# Shaping an antibody Fv against a Bacillales KARI Rossmann domain protein

Target, a KARI N-terminal Rossmann domain-containing protein from Bacillales: MNDKEFEQLILKCYSNKTVAILGYQDNGGQQRANFLRNHGINVVIGLRIGDENWGLAEQDGFTVLPVWEAAELSQVAQVW

Starting Fv: VH: QVQLQESGPGLVKPSQTLSLTCTVSAYSISRVYIDNWIRQHPGKGLEWIGYIFNNGRTRYNPSLKSRVTISRDTSKNQFSLKLSSVTAADTAVYYCARLQNSPPKYSWGQGTTLTVSS VL: DIQMTQSPSSLSASVGDRVTITCRASQNIGSVVAWYQQKPGKVPKPLIYSYNNLYSGVPSRFSGSGSGTDFTLTISSLQPEDVATYFCHQYGQPPQTFGAGTKLELK

Co-folded model of the target and the binder:
């Protein structure tokens, strides 16, 4: 499976689903969240209340929720 | 931008079920949004009732226990509040509000007054 | 549940005065505080999100500060149109909660 075929499989799996990205670190959740959003996937960010990246995720245009809430509201959750 | 308008009966008798509808007009700028019901008692502050996520999942204020149901009708761009077994303590102005990202902002409806009286 | 304790409950000030209104959260909520202005018979108007970010169109005399548990709304030079009730709002952790409000009046 080449990289383009894998990317299309990922996008097909998440079509019409909400994906929670748990964590918003550089070189991790930030890149993953942007990748999914840029491909039209509904993304929510899950962080602990008081996390230093909460405001950054909001400024980047993501809806941010506490980890447990984001996980419960999504169909798929990814830890980063 | 997104505009919200509440509709409902204005007056409800004790023990009945309140039913309110919020109609959302204009397109959301966010693909992920959260629709809320919030109320304000006379001369008091605001109380969050609960919300419905754009995929239909809900979260309710524990203080209202299981008296609350929030639902969505996406074909009509509407979401609704049902509050069962109302008492005079439920008399308030009821607001619907949508939380959108970029920046995080509540867009509020105009409010509708509900009076519970025999 | 996170309680938001707002003070004072009411305040009288003169045009040009610096006004401060405070909210204390019952636990650390980082930056997840908004401030609203509400005039009689009107819906709450958002002023500030993420404790210190002004919404577009909000006059620059309004500012927010604080962190963690203690948050402050400041009006640097009170104007007559600022007479209103002000609320803080923690919007991060359900159940979302509001301060009880501060009624600001003109002397």
């Amino acid at each position: 499976m080449n990289d383009k075929e894998f990317e299309q499989l990922i996008l097909k799996c998440y079509s019409n689903k909400t994906v929670a990205i748990l964590g918003y670190q550089d070189n991790g959740g930030q890149q993953r969240a942007n990748f999914l959003r840029n491909h039209g996937i509904n993304v929510v960010i899950g962080l602990r209340i008081g996390d230093e990246n909460w405001g950054l995720a909001e400024q980047d245009g993501f809806t941010v929720l506490p980890v447990w809430e984001a996980a419960e509201l999504s169909q798929v959750a990814q830890v980063w | 931008q997104v505009q919200l308008q509440e509709s409902g009966p204005g007056l409800v008798k004790p023990s009945q079920t309140l039913s309110l509808t919020c109609t959302v007009s204009a397109y959301s700028i966010s693909r992920v949004y959260i629709d809320n019901w919030i109320r304000q008692h006379p001369g008091k502050g605001l109380e969050w009732i609960g919300y419905i996520f754009n995929n239909g999942r809900t979260r309710y204020n524990p203080s209202l226990k299981s008296r609350v149901t929030i639902s969505r009708d996406t074909s009509k761009n509407q979401f609704s509040l049902k509050l069962s077994s109302v008492t005079a303590a439920d008399t308030a102005v009821y607001y619907c509000a949508r939380l959108q990202n970029s920046p995080p902002k509540y867009s509020w409806g105009q409010g509708t007054t509900l009076t519970v009286s025999s | 549940d996170i309680q938001m304790t707002q003070s004072p409950s009411s305040l009288s000030a003169s045009v040009g005065d610096r006004v401060t209104i405070t909210c204390r959260a019952s636990q650390n909520i980082g930056s997840v505080v908004a401030w609203y202005q509400q005039k009689p018979g009107k819906v709450p108007k958002p002023l500030i999100y993420s404790y210190n970010n002004l919404y577009s169109g909000v006059p620059s005399r309004f500012s927010g500060s604080g962190s963690g548990t203690d948050f402050t709304l400041t009006i640097s030079s009170l104007q007559p149109e600022d007479v209103a009730t002000y609320f803080c709002h923690q919007y991060g952790q359900p159940p979302q909660t509001f301060g009880a409000g501060t009624k600001l009046e003109l002397k």

All structures and binding effects here came from computational prediction, and none from bench measurement. Numbering is sequential along each chain rather than by an antibody scheme. Binder residues are marked VH or VL, and unmarked residues are the target's.

In the starting model, VH CDR-H1 lay against Gly40, Asn42 and Thr63. CDR-H2 covered Thr18 and Leu73 beside the acidic Glu69 and Glu72. CDR-H3 reached the Gly61 loop, while VL met Ile49 and the helix bearing Trp54 and Glu58.

## CDR-H2 and the Glu69–Leu73 helix

With VH p.Phe53Met, p.Arg59Lys and p.Ser102Ala plus VL p.Gln93Ile, predicted binding weakened sharply. The variant could not be placed reliably. VH Phe53 had rested on Thr18 and Leu73, and VH Arg59 had paired with Glu69 and Glu72, so preserving hydrophobicity and charge without shape may not have been enough.

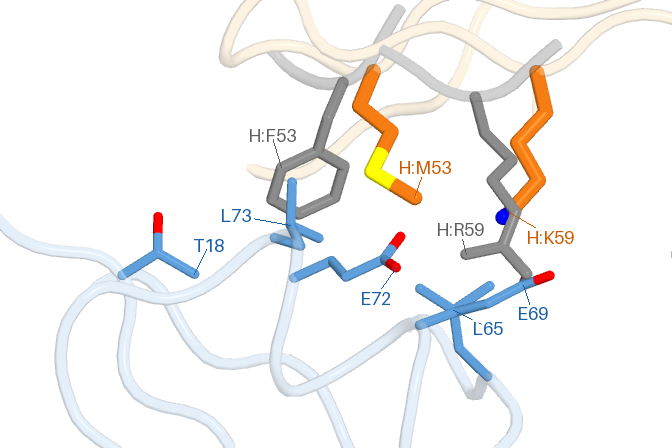
VH p.Arg59Lys and p.Phe53Met near Thr18, Glu69, Glu72 and Leu73, with old side chains gray, new ones orange and target residues blue. These views use one predicted model apiece and draw its polar contacts as dashes; the text goes by what most predictions agree on, which may be fewer bonds.

The next trial, VH p.Asn55Arg, p.Arg57Tyr and p.Pro104Ile with VL p.Ile29Arg, was expected to lower affinity greatly. No dependable complex emerged. VH Asn55 and VH Arg57 had hydrogen-bonded to the backbone of Leu73 and Glu72, respectively, and such bonds need a geometry that the replacements may have missed.

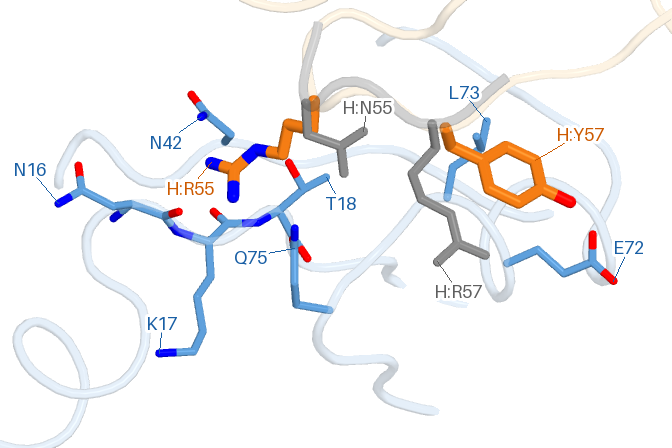
VH p.Arg57Tyr and p.Asn55Arg overlaid on the earlier pose, near Thr18, Glu72 and Leu73.

After VH p.Val32Thr and p.Arg57Phe with VL p.Ile29Thr and p.Gly92Glu, computed affinity fell. The Fv docked differently: VH residue 32 left Asn42 and Thr63 to hydrogen-bond with Trp54 and Glu58, VH Phe57 lay on Leu65 and Glu69, and VL Glu92 paired with Arg48. These new partners apparently did not make up for the old.

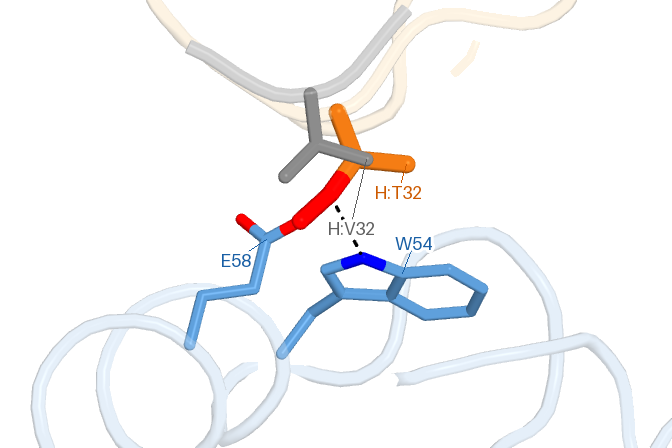
VH p.Val32Thr beside Trp54 and Glu58, with the old binder overlaid on the new pose.

Our model suggested that VH p.Arg31Leu and p.Phe53Lys severely hindered recognition. It found no convincing placement. Leucine cannot reproduce the side-chain hydrogen bond from VH Arg31 to the Gly40 backbone, and lysine probably suited the nonpolar surface of Leu73 poorly.

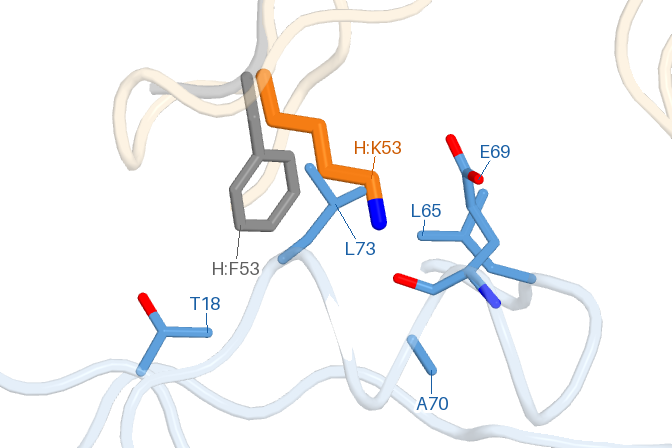
VH p.Phe53Lys overlaid on the earlier pose, near Thr18, Leu65 and Leu73.

With VH p.Phe53Val, p.Arg59Lys and p.Pro104Lys plus VL p.Ile29Phe, modelled binding dropped steeply. The docking was uncertain. Valine may have been too short to span Thr18 and Leu73, although the changes facing Glu58, Glu69 and Ile49 could also have contributed.

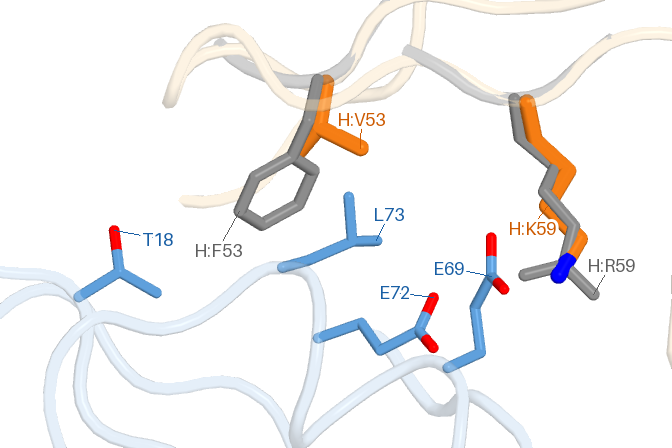
VH p.Arg59Lys and p.Phe53Val overlaid on the earlier pose, near Thr18, Glu69, Glu72 and Leu73.

VH p.Phe53Arg with VL p.Ile29Phe was expected to lower affinity. In an altered pose, VH Arg53 lay against Pro66 and formed a salt bridge with Glu69, while VL residue 29 traded its packing on Ile49 for a glancing contact with Arg48. Gaining a charge pair seemingly did not repay the lost hydrophobic fit.

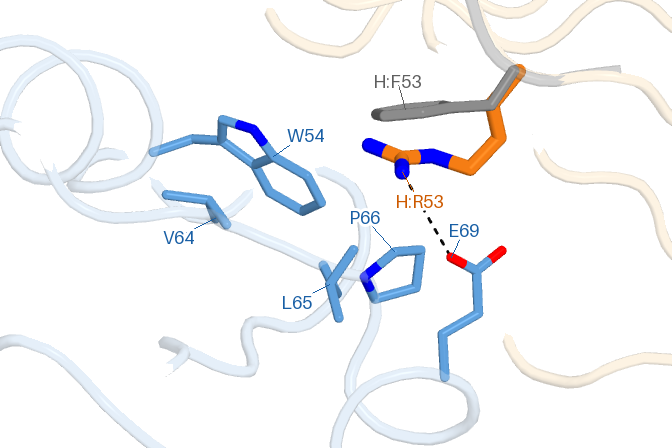
VH p.Phe53Arg near Pro66 and Glu69, with the old binder overlaid on the new pose.

After VH p.Tyr51Phe and p.Asn54Ile with VL p.Asn28Thr and p.Ser50Lys, the binder showed a large predicted loss in affinity. The changes removed the hydroxyls of VH Tyr51 and VL Ser50, which had hydrogen-bonded to Glu69 and Glu58, respectively. Without a trustworthy pose, that remained only a possible cause. The starting Fv was still the working design.

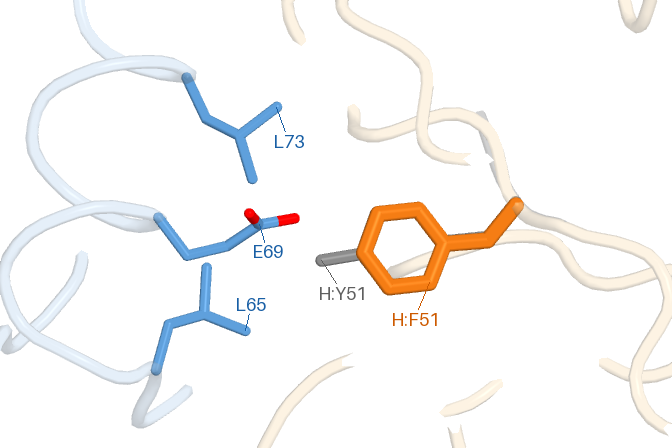
VH p.Tyr51Phe overlaid on the earlier pose, near Leu65, Glu69 and Leu73.

## VL against the Glu58 helix and the Ile49 loop

Our model suggested that VH p.Ser102Pro and p.Tyr106Val with VL p.Asn53Phe and p.Tyr91Arg enhanced recognition. VL Phe53 covered Gly55 and Gln59, where asparagine had made no lasting contact, and VH Pro102 settled onto Gly61. Glycine leaves backbone exposed, which plausibly suited both rings. VL Arg91 replaced the tyrosine's hydrogen bond to Glu58 with a salt bridge. No single change could be credited, and all four entered the working design.

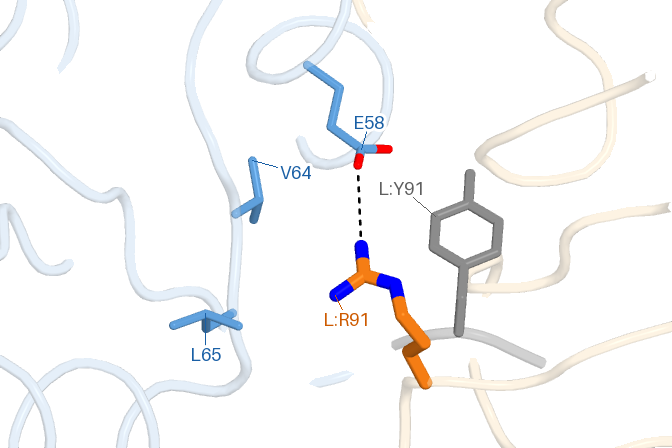
VL p.Tyr91Arg beside Glu58, Val64 and Leu65.

With VH p.Ile34Thr and VL p.Asn28Gly, p.Gly30Ala and p.Tyr49Phe, predicted binding became much weaker. No credible complex was found. The framework residue VL Tyr49 had leaned on Glu58, but the others had only grazed the target, so the contacts did not explain so large a loss.

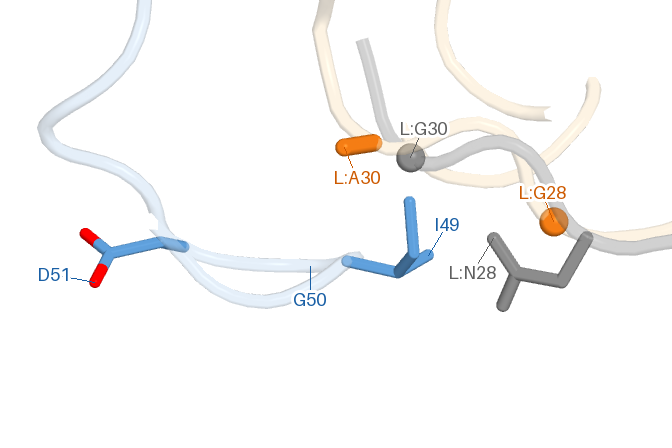
VL p.Gly30Ala and p.Asn28Gly near Ile49, Gly50 and Asp51.

VL p.Ile29Val and p.Gly92Val were expected to raise affinity. VL Val92 packed against Ile49, which glycine had only brushed, while VL residue 29 stayed marginal. A small branched side chain meeting an exposed isoleucine was the likelier cause, though it was not tested alone. Both changes were carried forward.

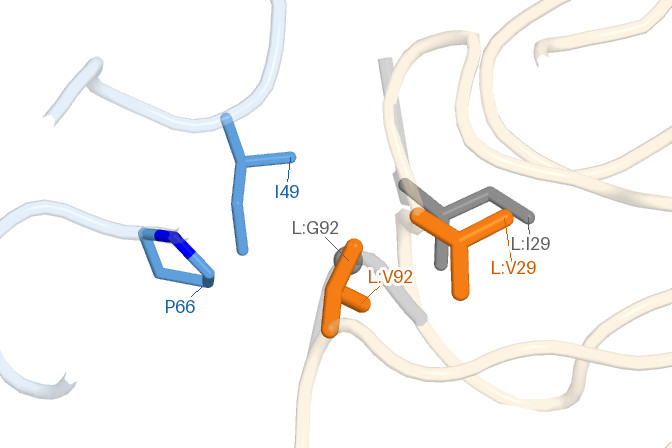
VL p.Gly92Val and p.Ile29Val beside Ile49 and Pro66.

After VH p.Leu99Pro and p.Pro104Ser with VL p.Tyr51Phe and p.Arg91Tyr, the binder gained computed affinity over the working design. The restored VL Tyr91 exchanged the salt bridge for packing and a hydrogen bond with Glu58, so a positive charge was not required there. The other new residues made no steady contact and may have acted through loop shape. Elsewhere, VH Val32 gained Val43 and a backbone hydrogen bond to Thr63, while VH Phe53 lost Thr18 and Val44. All four changes were kept.

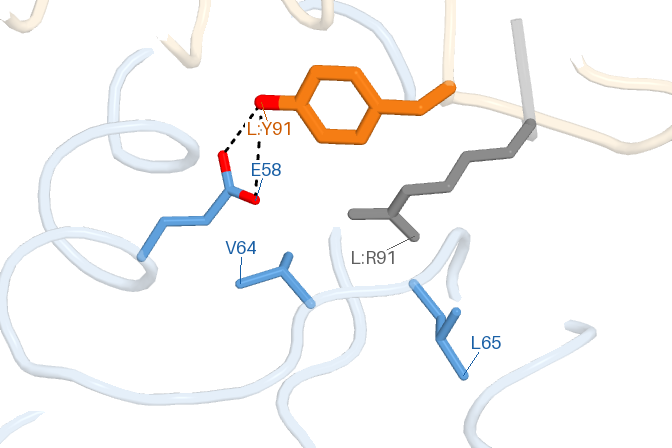
VL p.Arg91Tyr beside Glu58, Val64 and Leu65.

## CDR-H1, CDR-L2 and the surrounding contacts

Our model suggested that VH p.Arg31Thr and p.Asn101Lys with VL p.Tyr49Gly and p.Ser50Asn left recognition about the same. VH Thr31 held Asn42 but not Gly40, and VH Lys101 and VL Asn50 touched Gly61 and Gly55 without the earlier backbone hydrogen bonds. VL Gly49 gave up Glu58 and Gln59, and VL Phe53 slipped off Gly55. Why these losses cost so little was unclear. The working design stayed as it was.

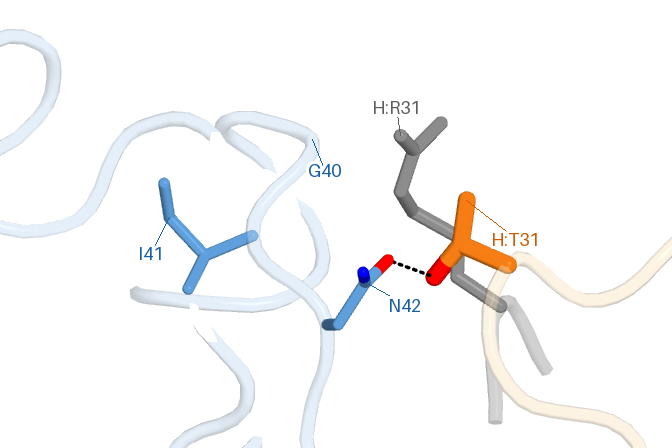
VH p.Arg31Thr beside Gly40, Ile41 and Asn42.

With VH p.Tyr51His and p.Arg57Lys plus VL p.Asn28Leu and p.Ser50Lys, modelled binding weakened greatly. The Fv shifted: VH residue 57 abandoned its Glu72 salt bridge for Asn38, VL Leu28 met Glu72, and VL residue 50 left Gly55 to pair with Glu58. Charge complementarity at one spot evidently could not rescue the rearranged interface.

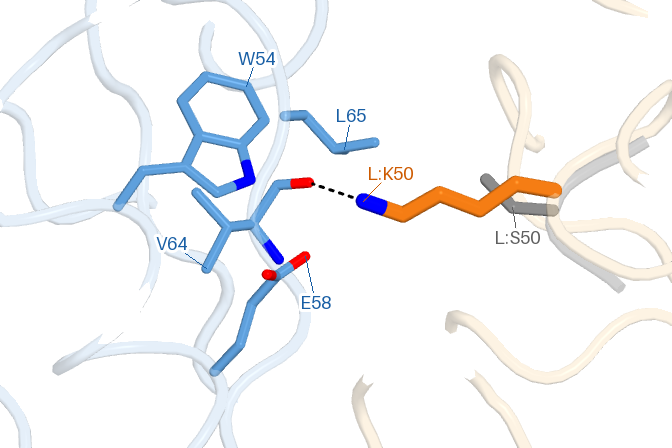
VL p.Ser50Lys near Glu58 and Val64, with the old binder overlaid on the new pose.

VH p.Tyr33Phe and p.Arg59Asn with VL p.Gly30Ala and p.Tyr49Lys were expected to cut affinity sharply. VH Asn59 reduced the Glu69 salt bridge to a hydrogen bond, while VL Lys49 swapped packing on Glu58 and Gln59 for a salt bridge to Glu58. VL Ala30 pressed on Gly50, and VH Phe33 lost a faint contact with Thr63. The missing charge opposite Glu69 was one plausible cause among several.

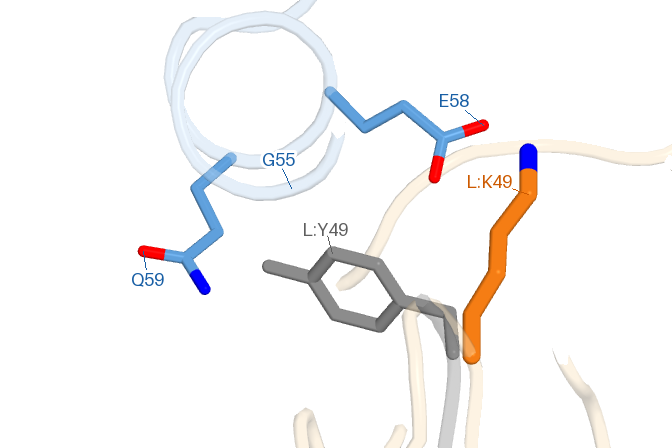
VL p.Tyr49Lys beside Gly55, Glu58 and Gln59.

After VH p.Val32Gln, p.Phe53Glu and p.Asn101Thr with VL p.Val32Met, predicted affinity fell far below that of the working design. The binding mode was unresolved. VH Val32 had nestled among Asn42, Val43, Val44 and Thr63, VH Phe53 on Leu65 and Leu73, and VL Val32 on Trp54. The polar VH replacements probably fitted badly, particularly a glutamate beside an acidic helix.

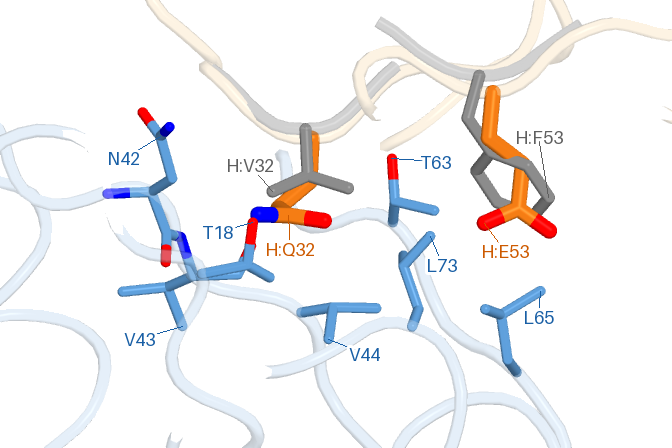
VH p.Val32Gln and p.Phe53Glu overlaid on the earlier pose, near Val44, Thr63, Leu65 and Leu73.

Our model suggested that VH p.Tyr33Phe with VL p.Phe53Trp hindered recognition. VL Phe53 had spanned Gly55, Leu56 and Gln59, whereas tryptophan reached only Gln59, and VL Ser50 lost its bond to Gly55. The larger ring may have sat poorly on the helix, but the VH change, which again removed a light touch on Thr63, could not be excluded.

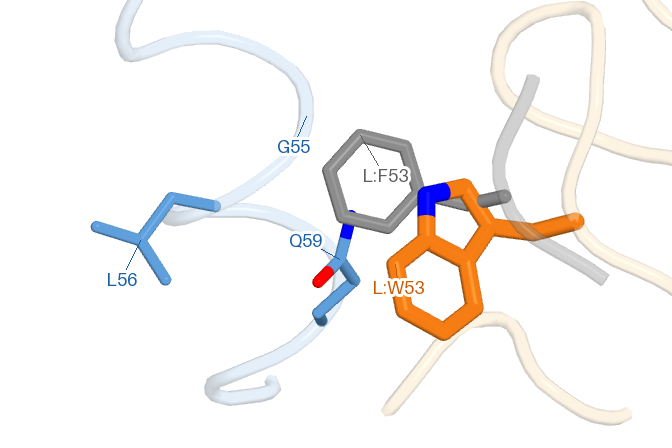
VL p.Phe53Trp against Gly55, Leu56 and Gln59.

## CDR-L3 at Ile49

With VL p.Tyr49Ala and p.Val92Met, computed binding weakened drastically. VL Ala49 lost Glu58 and Gln59, and neighbouring contacts with Gly55 disappeared, while VL Met92 still reached Ile49. Similar losses had been tolerated in the trial containing VL p.Tyr49Gly. That cast some suspicion on the long, flexible methionine, but the contacts did not settle it.

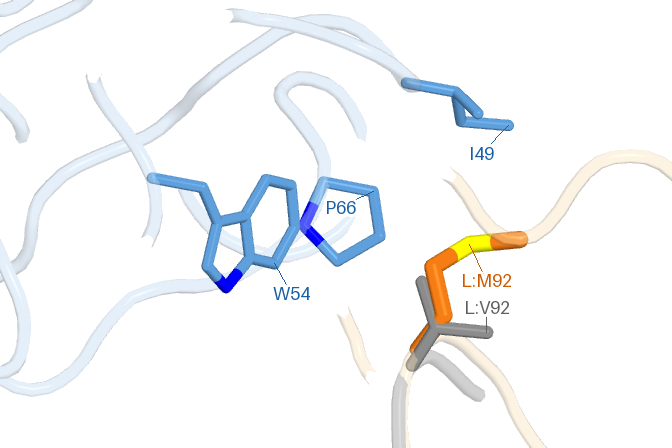
VL p.Val92Met near Ile49, Trp54 and Pro66.

VH p.Pro102Ser with VL p.Val92Ala was expected to lower affinity. VL Ala92 merely skimmed Ile49 and Pro66, and VH Ser102 lost the proline's slight contact with Glu58 and Gln59. Alanine was probably too small to replace valine, and serine may also have loosened CDR-H3.

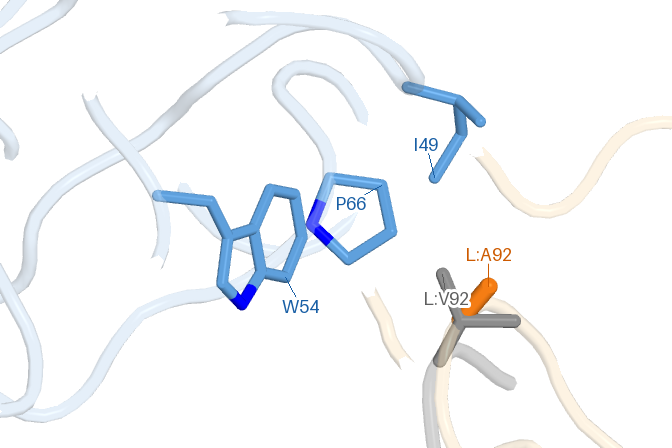
VL p.Val92Ala near Ile49, Trp54 and Pro66.

## The interface as a whole

The best design was the working design established by the trial that restored VL Tyr91, and it was predicted to bind far better than the start, with a confidently modelled interface. It carried VH p.Leu99Pro, p.Ser102Pro, p.Pro104Ser and p.Tyr106Val, with VL p.Ile29Val, p.Tyr51Phe, p.Asn53Phe and p.Gly92Val.

Final Fv: VH: QVQLQESGPGLVKPSQTLSLTCTVSAYSISRVYIDNWIRQHPGKGLEWIGYIFNNGRTRYNPSLKSRVTISRDTSKNQFSLKLSSVTAADTAVYYCARPQNPPSKVSWGQGTTLTVSS VL: DIQMTQSPSSLSASVGDRVTITCRASQNVGSVVAWYQQKPGKVPKPLIYSFNFLYSGVPSRFSGSGSGTDFTLTISSLQPEDVATYFCHQYVQPPQTFGAGTKLELK

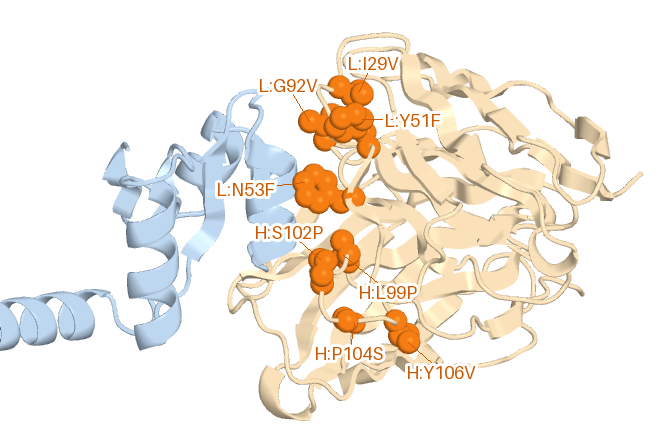
The final complex, with the target pale blue, the binder pale orange and side chains that differ from the start as orange spheres.

The predictions favored hydrophobic side chains of fitting size: VH Phe53 on Leu65 and Leu73, VH Val32 against Val44 and Thr63, VL Val32 on Trp54, VL Phe53 across Gly55, Leu56 and Gln59, and VL Val92 on Ile49. Around these, they favored VH Arg57 and VH Arg59 opposite Glu72 and Glu69, and either tyrosine or arginine at VL position 91 to engage Glu58.

They disfavored every variant that replaced VH Phe53 or either of those CDR-H2 arginines, made VH residue 32 polar, put lysine at VL position 50, enlarged VL Phe53 or resized VL Val92. New salt bridges that came with a different pose also accompanied weaker predicted binding. Because changes always came in groups, these position-by-position preferences remain inferences.